# Designing a minibinder against an AsnC family regulator

The target, an AsnC family transcriptional regulator from Cellvibrionales (possibly a single domain): MPGKDLDDALLQHLQQNARVTIAQLSRRLAVSRSTVTDRIERLEQRGIIRGYTVVLGEEATRRRVRAHIMVNVSTGQSSSLIRELRRMSSILRAYAVSGIYDLIVVAEADSTEDLDEVLDRVRELDGVESTLTSVVLSTKFER

The starting minibinder: MRYRYLIMREYVDEERNEVTLILEYYDRDGRLRGILRGPMDRDDDEARRIFLELAERALRKLQ

The predicted pose of the binder on its target:
Amino acid sequence: MPGKDLDDALLQHLQQNARVTIAQLSRRLAVSRSTVTDRIERLEQRGIIRGYTVVLGEEATRRRVRAHIMVNVSTGQSSSLIRELRRMSSILRAYAVSGIYDLIVVAEADSTEDLDEVLDRVRELDGVESTLTSVVLSTKFER
Amino acid sequence: MRYRYLIMREYVDEERNEVTLILEYYDRDGRLRGILRGPMDRDDDEARRIFLELAERALRKLQ
């Protein structure tokens, strides 16, 4: 149990700030620097930490637009549709959901022009019966 | 895919000072193939601009 608690605490700190230093983690968690280093390396080796990324600010993403596309899928076509969506770089993620729609697809593009093309492409894919798209007009907060 | 016609709708909630813009896409058979939905504060000019840019592009693609 103690090792799992340490791993969870490390993950929490790293998710909040991936640039936190080994020294800071060592102090905050009251363990040696070598322990922190070894645990992080183990989490990476096990695939618990798959990678690191950056969150871009407004200057770098000005005019980027995001949309959530709710999709109804023809019977028996989910797997092929997911495969096609996975090939589209503007599709960030897709969820199978409960309710009156089958999928929620999250798309992001550099402009409304590009987003419009993504929306058209999604509506044209085999297996898509209909879509309802909510364009993100502003982000109220993000954790 | 090209659409035969589009329908633009506006739903206003005056109590909350909100509006929802809706663009509906219909194919050659008259089947509803897609909906673009944009809920926003009634005075949010940037939100309105984003929605209308998408709507304008859709209008240019009518067959």
């Amino acid at each position: 149990m103690p090792g799992k608690d340490l791993d969870d605490a490390l993950l929490q700190h790293l998710q909040q700030n991936a640039r936190v230093t080994i020294a800071q983690l060592s102090r905050r968690l009251a363990v040696s620097r070598s322990t922190v280093t070894d645990r992080i390396e183990r989490l990476e080796q096990r695939g618990i930490i798959r990678g690191y990324t950056v969150v871009l600010g407004e200057e770098a993403t000005r005019r980027r637009v995001r949309a959530h596309i709710m999709v109804n899928v023809s019977t028996g076509q989910s797997s092929s549709l997911i495969r096609e969506l996975r090939r589209m770089s503007s599709i960030l993620r897709a969820y199978a959901v409960s309710g009156i729609y089958d999928l929620i697809v999250v798309a992001e593009a550099d402009s409304t022009e590009d987003l419009d093309e993504v929306l058209d492409r999604v509506r044209e894919l085999d297996g898509v019966e209909s879509t309802l798209t909510s364009v993100v007009l502003s982000t109220k907060f993000e954790r | 895919m090209r659409y035969r016609y589009l329908i633009m709708r506006e739903y206003v909630d005056e109590e909350r000072n909100e509006v929802t813009l809706i663009l509906e896409y219909y194919d050659r058979d008259g089947r509803l193939r897609g909906i673009l939905r944009g809920p926003m504060d009634r005075d949010d000019d940037e939100a309105r601009r984003i929605f209308l840019e998408l709507a304008e592009r859709a209008l240019r693609k009518l067959q």

The site comprised a target helix (T112 to E124), a neighboring strand (E129 to V135), and nearby V65, V128 and L137. Below, positions up to 63 are the binder's and higher numbers are the target's. All structures and binding effects here came from computation, not from measurement.

## The binder's third strand

Round 1 replaced G with D at position 34 and R with V at position 37, in a starting design with no reliable docked arrangement. With these replacements, predicted binding appeared enhanced, and the variant became the current lead. D34 lay against R123 and hydrogen-bonded to T131, including its backbone. V37 touched L132 and paired its backbone with T133. Valine suits strands and aspartate complements arginine, so either could have helped.

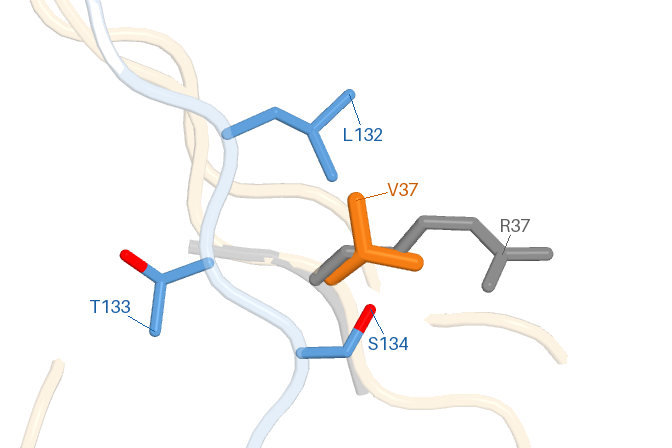
R to V at position 37 near target L132, T133 and S134, with the old side chain gray, the new one orange and the target blue. Dashes in these pictures mark polar contacts in a single prediction; the text counts only contacts that most of the models share.

Round 2 tried R to L at position 33 and D to K at position 34. R33 had bonded to the backbones of E129 and T131, and D34 had engaged R123 and T131. The variant's predicted affinity decreased sharply, and no dependable pose remained. Leucine has no side-chain hydrogen-bond donor, and lysine may have repelled R123.

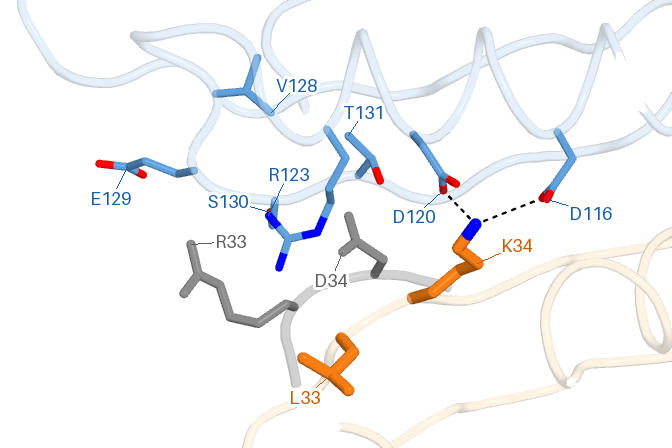
R to L at position 33 and D to K at position 34, near target R123, E129 and T131.

Round 3 changed D to E at position 41 and D to S at position 44, where the aspartates had only grazed K140 and S138, respectively. The pair was a major setback for modelled binding. The binder no longer docked convincingly, which such faint contacts did not explain.

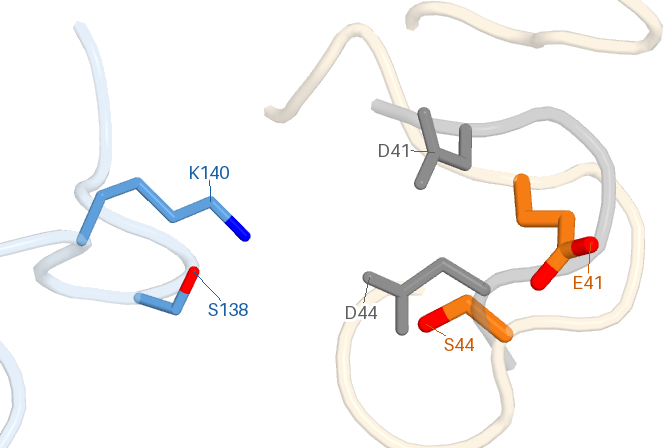
D to E at position 41 and D to S at position 44, near target S138 and K140.

Round 4 combined Y to R at position 3, D to R at position 34 and I to S at position 35. Y3 had brushed R123, D34 had rested against it, and I35 had covered L132 while pairing with T131 and T133. Predicted binding appeared greatly diminished, with no settled pose. Added positive charge near R123 and lost hydrophobic cover on L132 were both plausible causes.

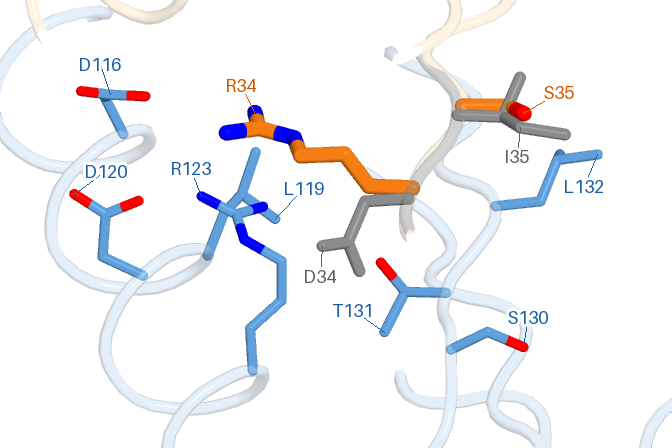
D to R at position 34 and I to S at position 35, near target R123, T131 and L132.

## The binder's helix and the strand beside it

Round 5 made F to R at position 51 and R to E at position 57. F51 had no consistent target contact, while R57 had lain against D116 and formed a salt bridge with E113. Computed affinity decreased, and docking became uncertain. Glutamate probably suited that acidic patch poorly, though losing F51 might also have disturbed the binder's fold.

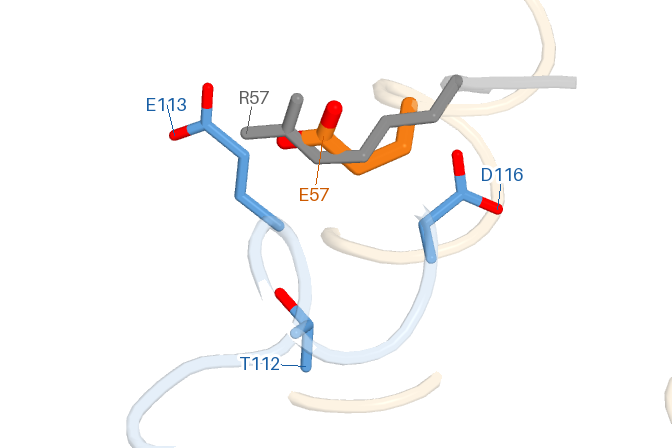
R to E at position 57, near target T112, E113 and D116.

Round 6 paired Y to R at position 3 with P to I at position 39. The old residues had lightly touched R123 and L137, respectively. This was a setback for predicted binding and left no trustworthy pose. Repulsion between R3 and R123 would fit round 4 too, but was never tested alone.

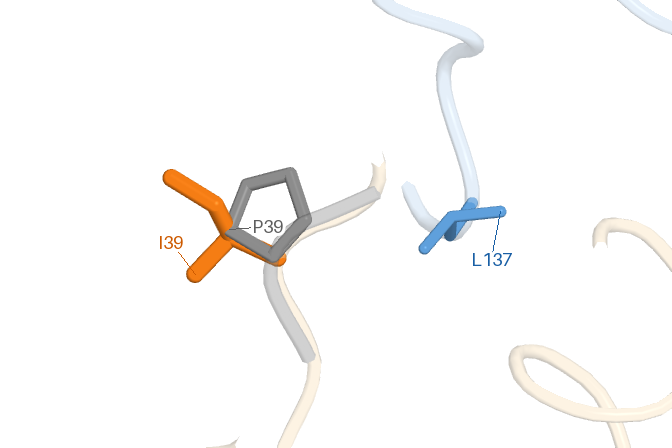
P to I at position 39, near target L137.

Round 7 tried D to V at position 34 and K to R at position 61. D34 had bonded to T131, and K61 had formed salt bridges with D116 and D120. Modelled binding appeared diminished, again without a clear pose. Arginine kept the charge, so the likelier culprit was valine, whose side chain cannot hydrogen-bond.

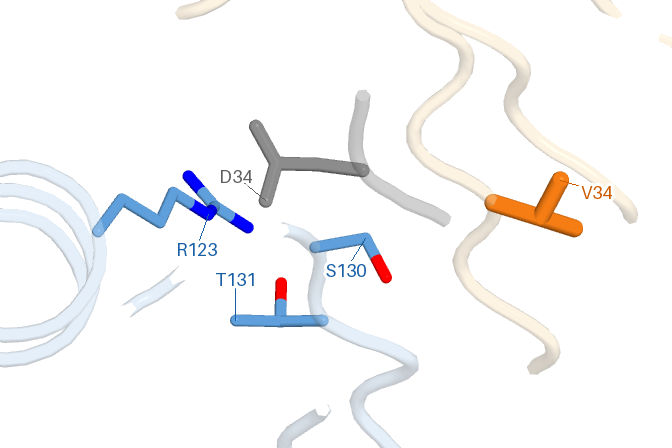
D to V at position 34, overlaid on the earlier design's pose near target R123, S130 and T131.

Round 8 changed A to G at position 47 and I to F at position 50, both previously against L137. Predicted affinity was roughly maintained, and the current lead stayed. F50 reached V65, T112 and V135 as well as L137, but G47 scarcely met L137 and R33 lost its bond to E129. Gains and losses may have cancelled.

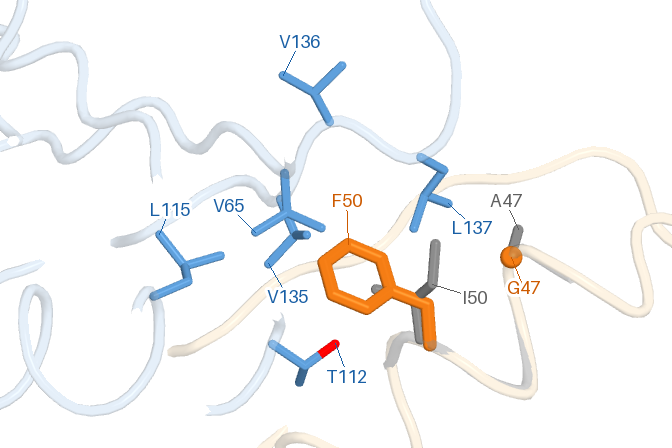
A to G at position 47 and I to F at position 50, near target V65, T112, V135 and L137.

## The binder's second strand and its neighbors

Round 9 introduced I to V at position 22 and R to F at position 49, neither of which had regularly touched the target. The pair was an improvement for computed binding and gave the new lead. The new residues made no lasting contact either. P39 and D43 settled onto L137 as M40 and I50 left it, and L36 left V135. Any benefit was presumably indirect.

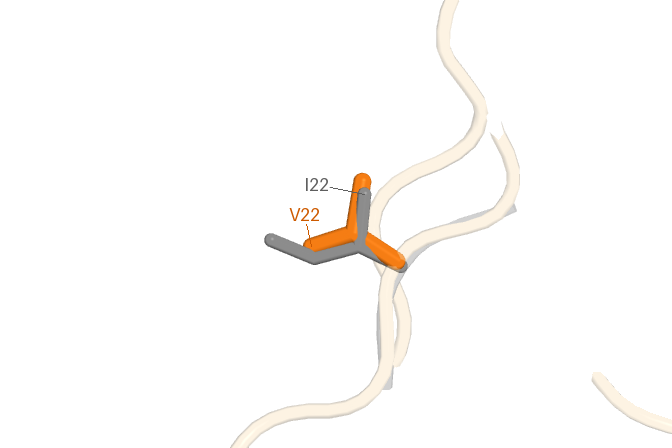
I to V at position 22, with no target residue near enough to draw.

Round 10 made Y to M at position 25 and P to V at position 39, which had rested on R123 and L137, respectively. Predicted binding appeared greatly enhanced, and both replacements were carried forward. M25 stayed on R123, while V39 only skimmed L137 and D43 left it. M1 gained a backbone hydrogen bond to E124, and R33 reached the R123 backbone and lay against E129. Flexible methionine may have let this end fit more closely.

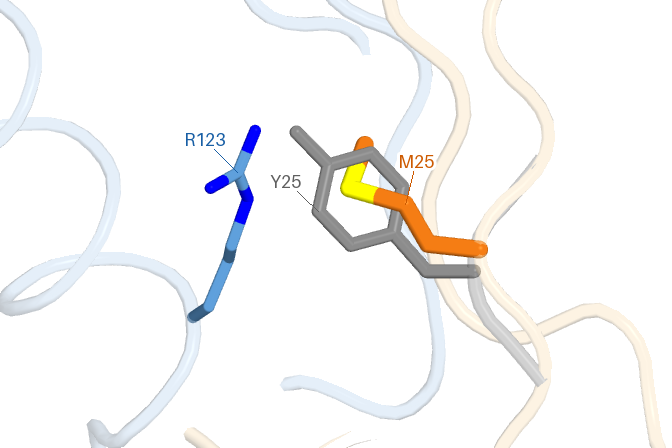
Y to M at position 25, beside target R123.

Round 11 tried I to Y at position 35 and V to H at position 37. Both old residues had covered L132 while pairing with the target strand. Modelled affinity decreased steeply. The pairing survived and Y35 still touched L132, but H37 left it and hydrogen-bonded to S134. L132 seemed to prefer aliphatic neighbors.

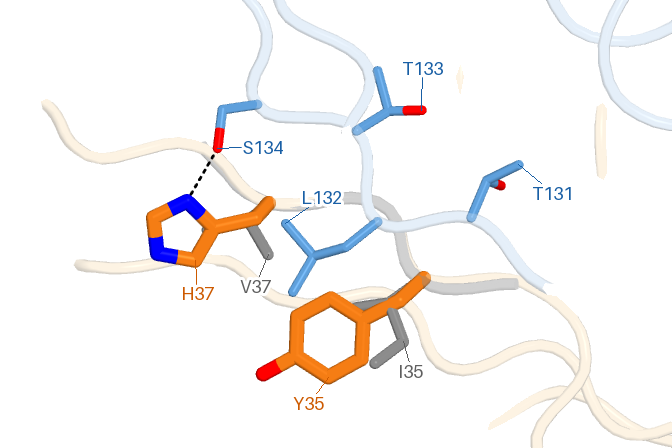
I to Y at position 35 and V to H at position 37, near target L132 and S134.

Round 12 changed M to R at position 25 and E to M at position 53. M25 had contacted R123, and E53 had hydrogen-bonded to T112. This was a large setback for predicted binding. R25 put positive charge beside R123, and M53 touched T112 without bonding. R57 gained a salt bridge with D116, but M1 lost its bond to E124 and R33 its bonds to R123 and V128. Repulsion may have loosened that end.

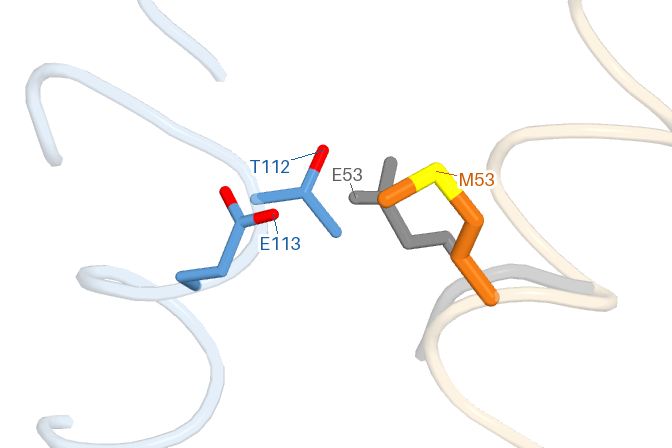
E to M at position 53, near target T112 and E113.

## Along the target's helix and strand

Round 13 made E to D at position 53 and K to A at position 61. E53 had bonded to T112, and K61 had bridged D116 and D120, though close to like-charged R123. Computed binding appeared diminished. D53 kept its bond, whereas A61 lost touch with the target and a salt bridge between D34 and R123 disappeared. The missing charge pairs were the likely cost.

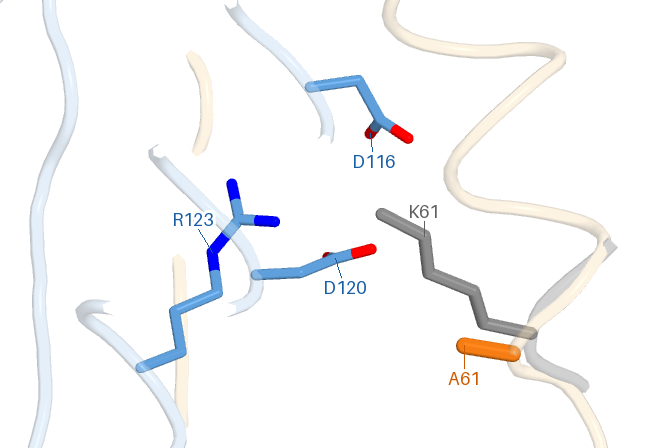
K to A at position 61, near target D116, D120 and R123.

Round 14 combined M to I at position 1, L to F at position 36 and L to V at position 54. M1 had bonded to E124, L36 had touched T133 and V135, and L54 had nestled among T112, L115, D116 and V135. Predicted affinity decreased markedly. I1 added contact with R123, F36 with L119 and R123, and R57 with T112. However, V54 lost L115 and D116, and V37 no longer paired with V135. The altered bulk may have pried the strands apart.

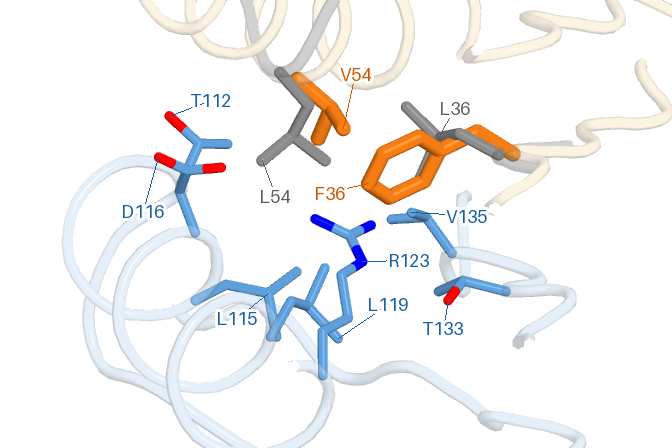
L to F at position 36 and L to V at position 54, near target L115, L119 and V135.

Round 15 tried R to N at position 33 and I to W at position 35. R33 had bonded to the backbones of R123, V128 and E129, and I35 had covered L132. The pair was a severe setback for modelled binding. Strand pairing persisted and W35 still met L132, but N33 kept only its backbone link to T131. Asparagine was probably too short to do arginine's job.

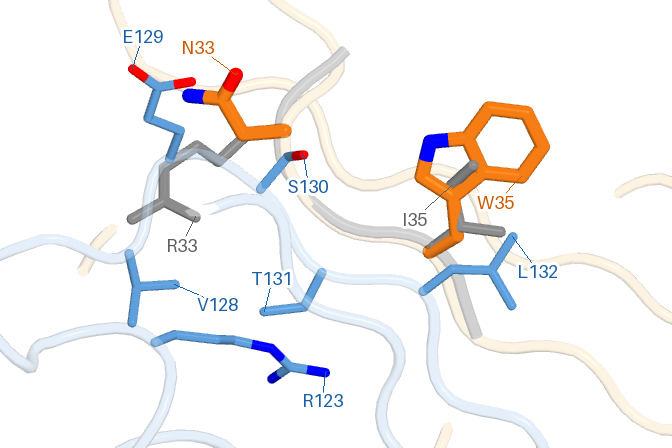
R to N at position 33 and I to W at position 35, near target R123, V128, E129 and L132.

Round 16 changed L to F at position 54 and R to H at position 57. L54 had sat between the target's helix and V135, and R57 against E113 and D116. Predicted binding appeared diminished, even though F54 added L119 and H57 hydrogen-bonded to T112. Crowding by phenylalanine, or lost positive charge beside the acids, could have outweighed those contacts.

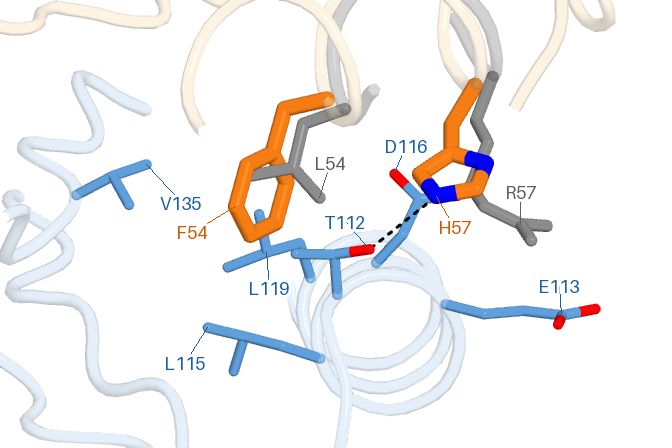
L to F at position 54 and R to H at position 57, near target T112, E113, D116 and L119.

Round 17 made V to L at position 37, D to P at position 45 and L to V at position 62. Only V37 had steadily engaged the target, touching L132 and pairing with T133 and V135. Computed affinity increased, making this the current lead. L37 kept those interactions and also reached S134, while P45 and V62 had no persistent contact. Leucine's extra reach may have helped, as might proline near the start of the binder's helix.

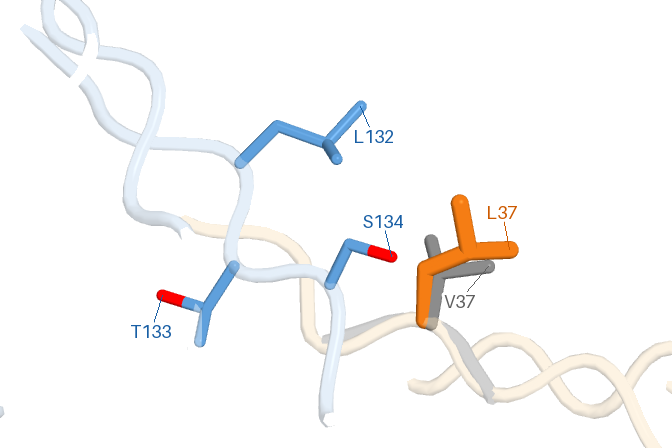
V to L at position 37, near target L132, T133 and S134.

Round 18 tried M to F at position 25 and I to K at position 35, which had lain against R123 and L132, respectively. The replacements were a major setback for predicted binding. K35 kept the pairing and the L132 contact, but F25 hardly reached R123, and R33 lost its bonds to R123, V128 and E129. As with tyrosine earlier, a ring at position 25 seemed to hinder that network.

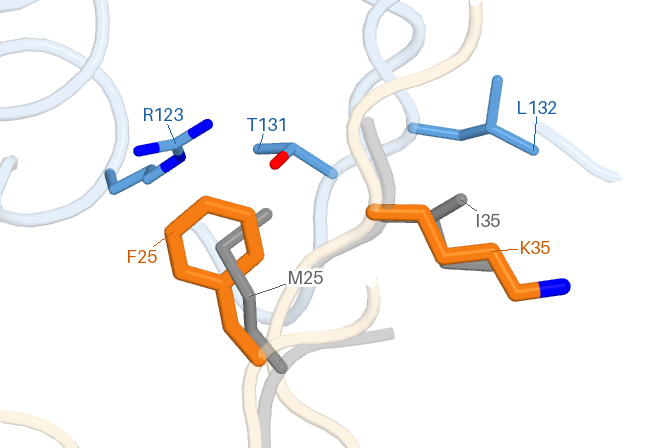
M to F at position 25 and I to K at position 35, near target R123, T131 and L132.

## What this target wants from a binder

The best design came from round 17 and carried the replacements of rounds 1, 9, 10 and 17. It had a confidently modelled interface and far better predicted binding than the start.

Its sequence: MRYRYLIMREYVDEERNEVTLVLEMYDRDGRLRDILLGVMDRDDPEARFIFLELAERALRKVQ

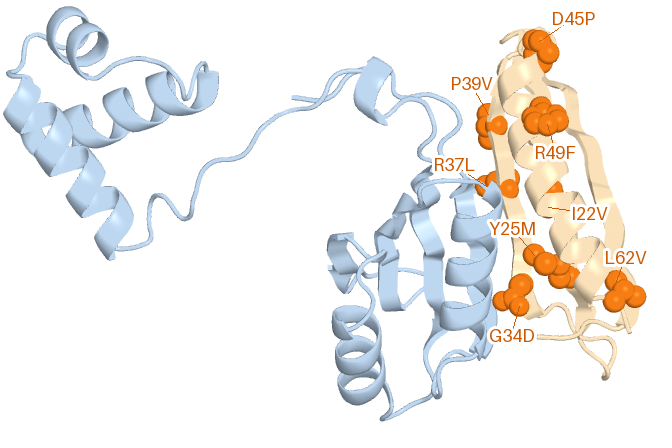
The final complex, with the target pale blue, the binder pale orange and side chains changed from the start as orange spheres.

Replacements always came in groups, so individual preferences remained inferences. The predictions favored a binder strand pairing with target T131, T133 and V135, with aliphatic I35 and L37 over L132. Around R123, they favored acidic D34, flexible M25, and a long R33 reaching the backbones of R123, V128 and E129.

They also favored leucines at positions 36 and 54 against V135, with M40, A47 and I50 against L137. Along the target's helix, the preferred pattern was a hydrogen-bond acceptor at position 53 for T112, and positive R57 and K61 facing E113, D116 and D120.

The predictions argued against positive charge at positions 3, 25 or 34, rings at 25, 35 or 37, resizing L36 or L54, and removing the positive charge at 33, 57 or 61. Extra contacts did not reliably improve predicted binding, especially when existing backbone bonds or charge pairs were lost.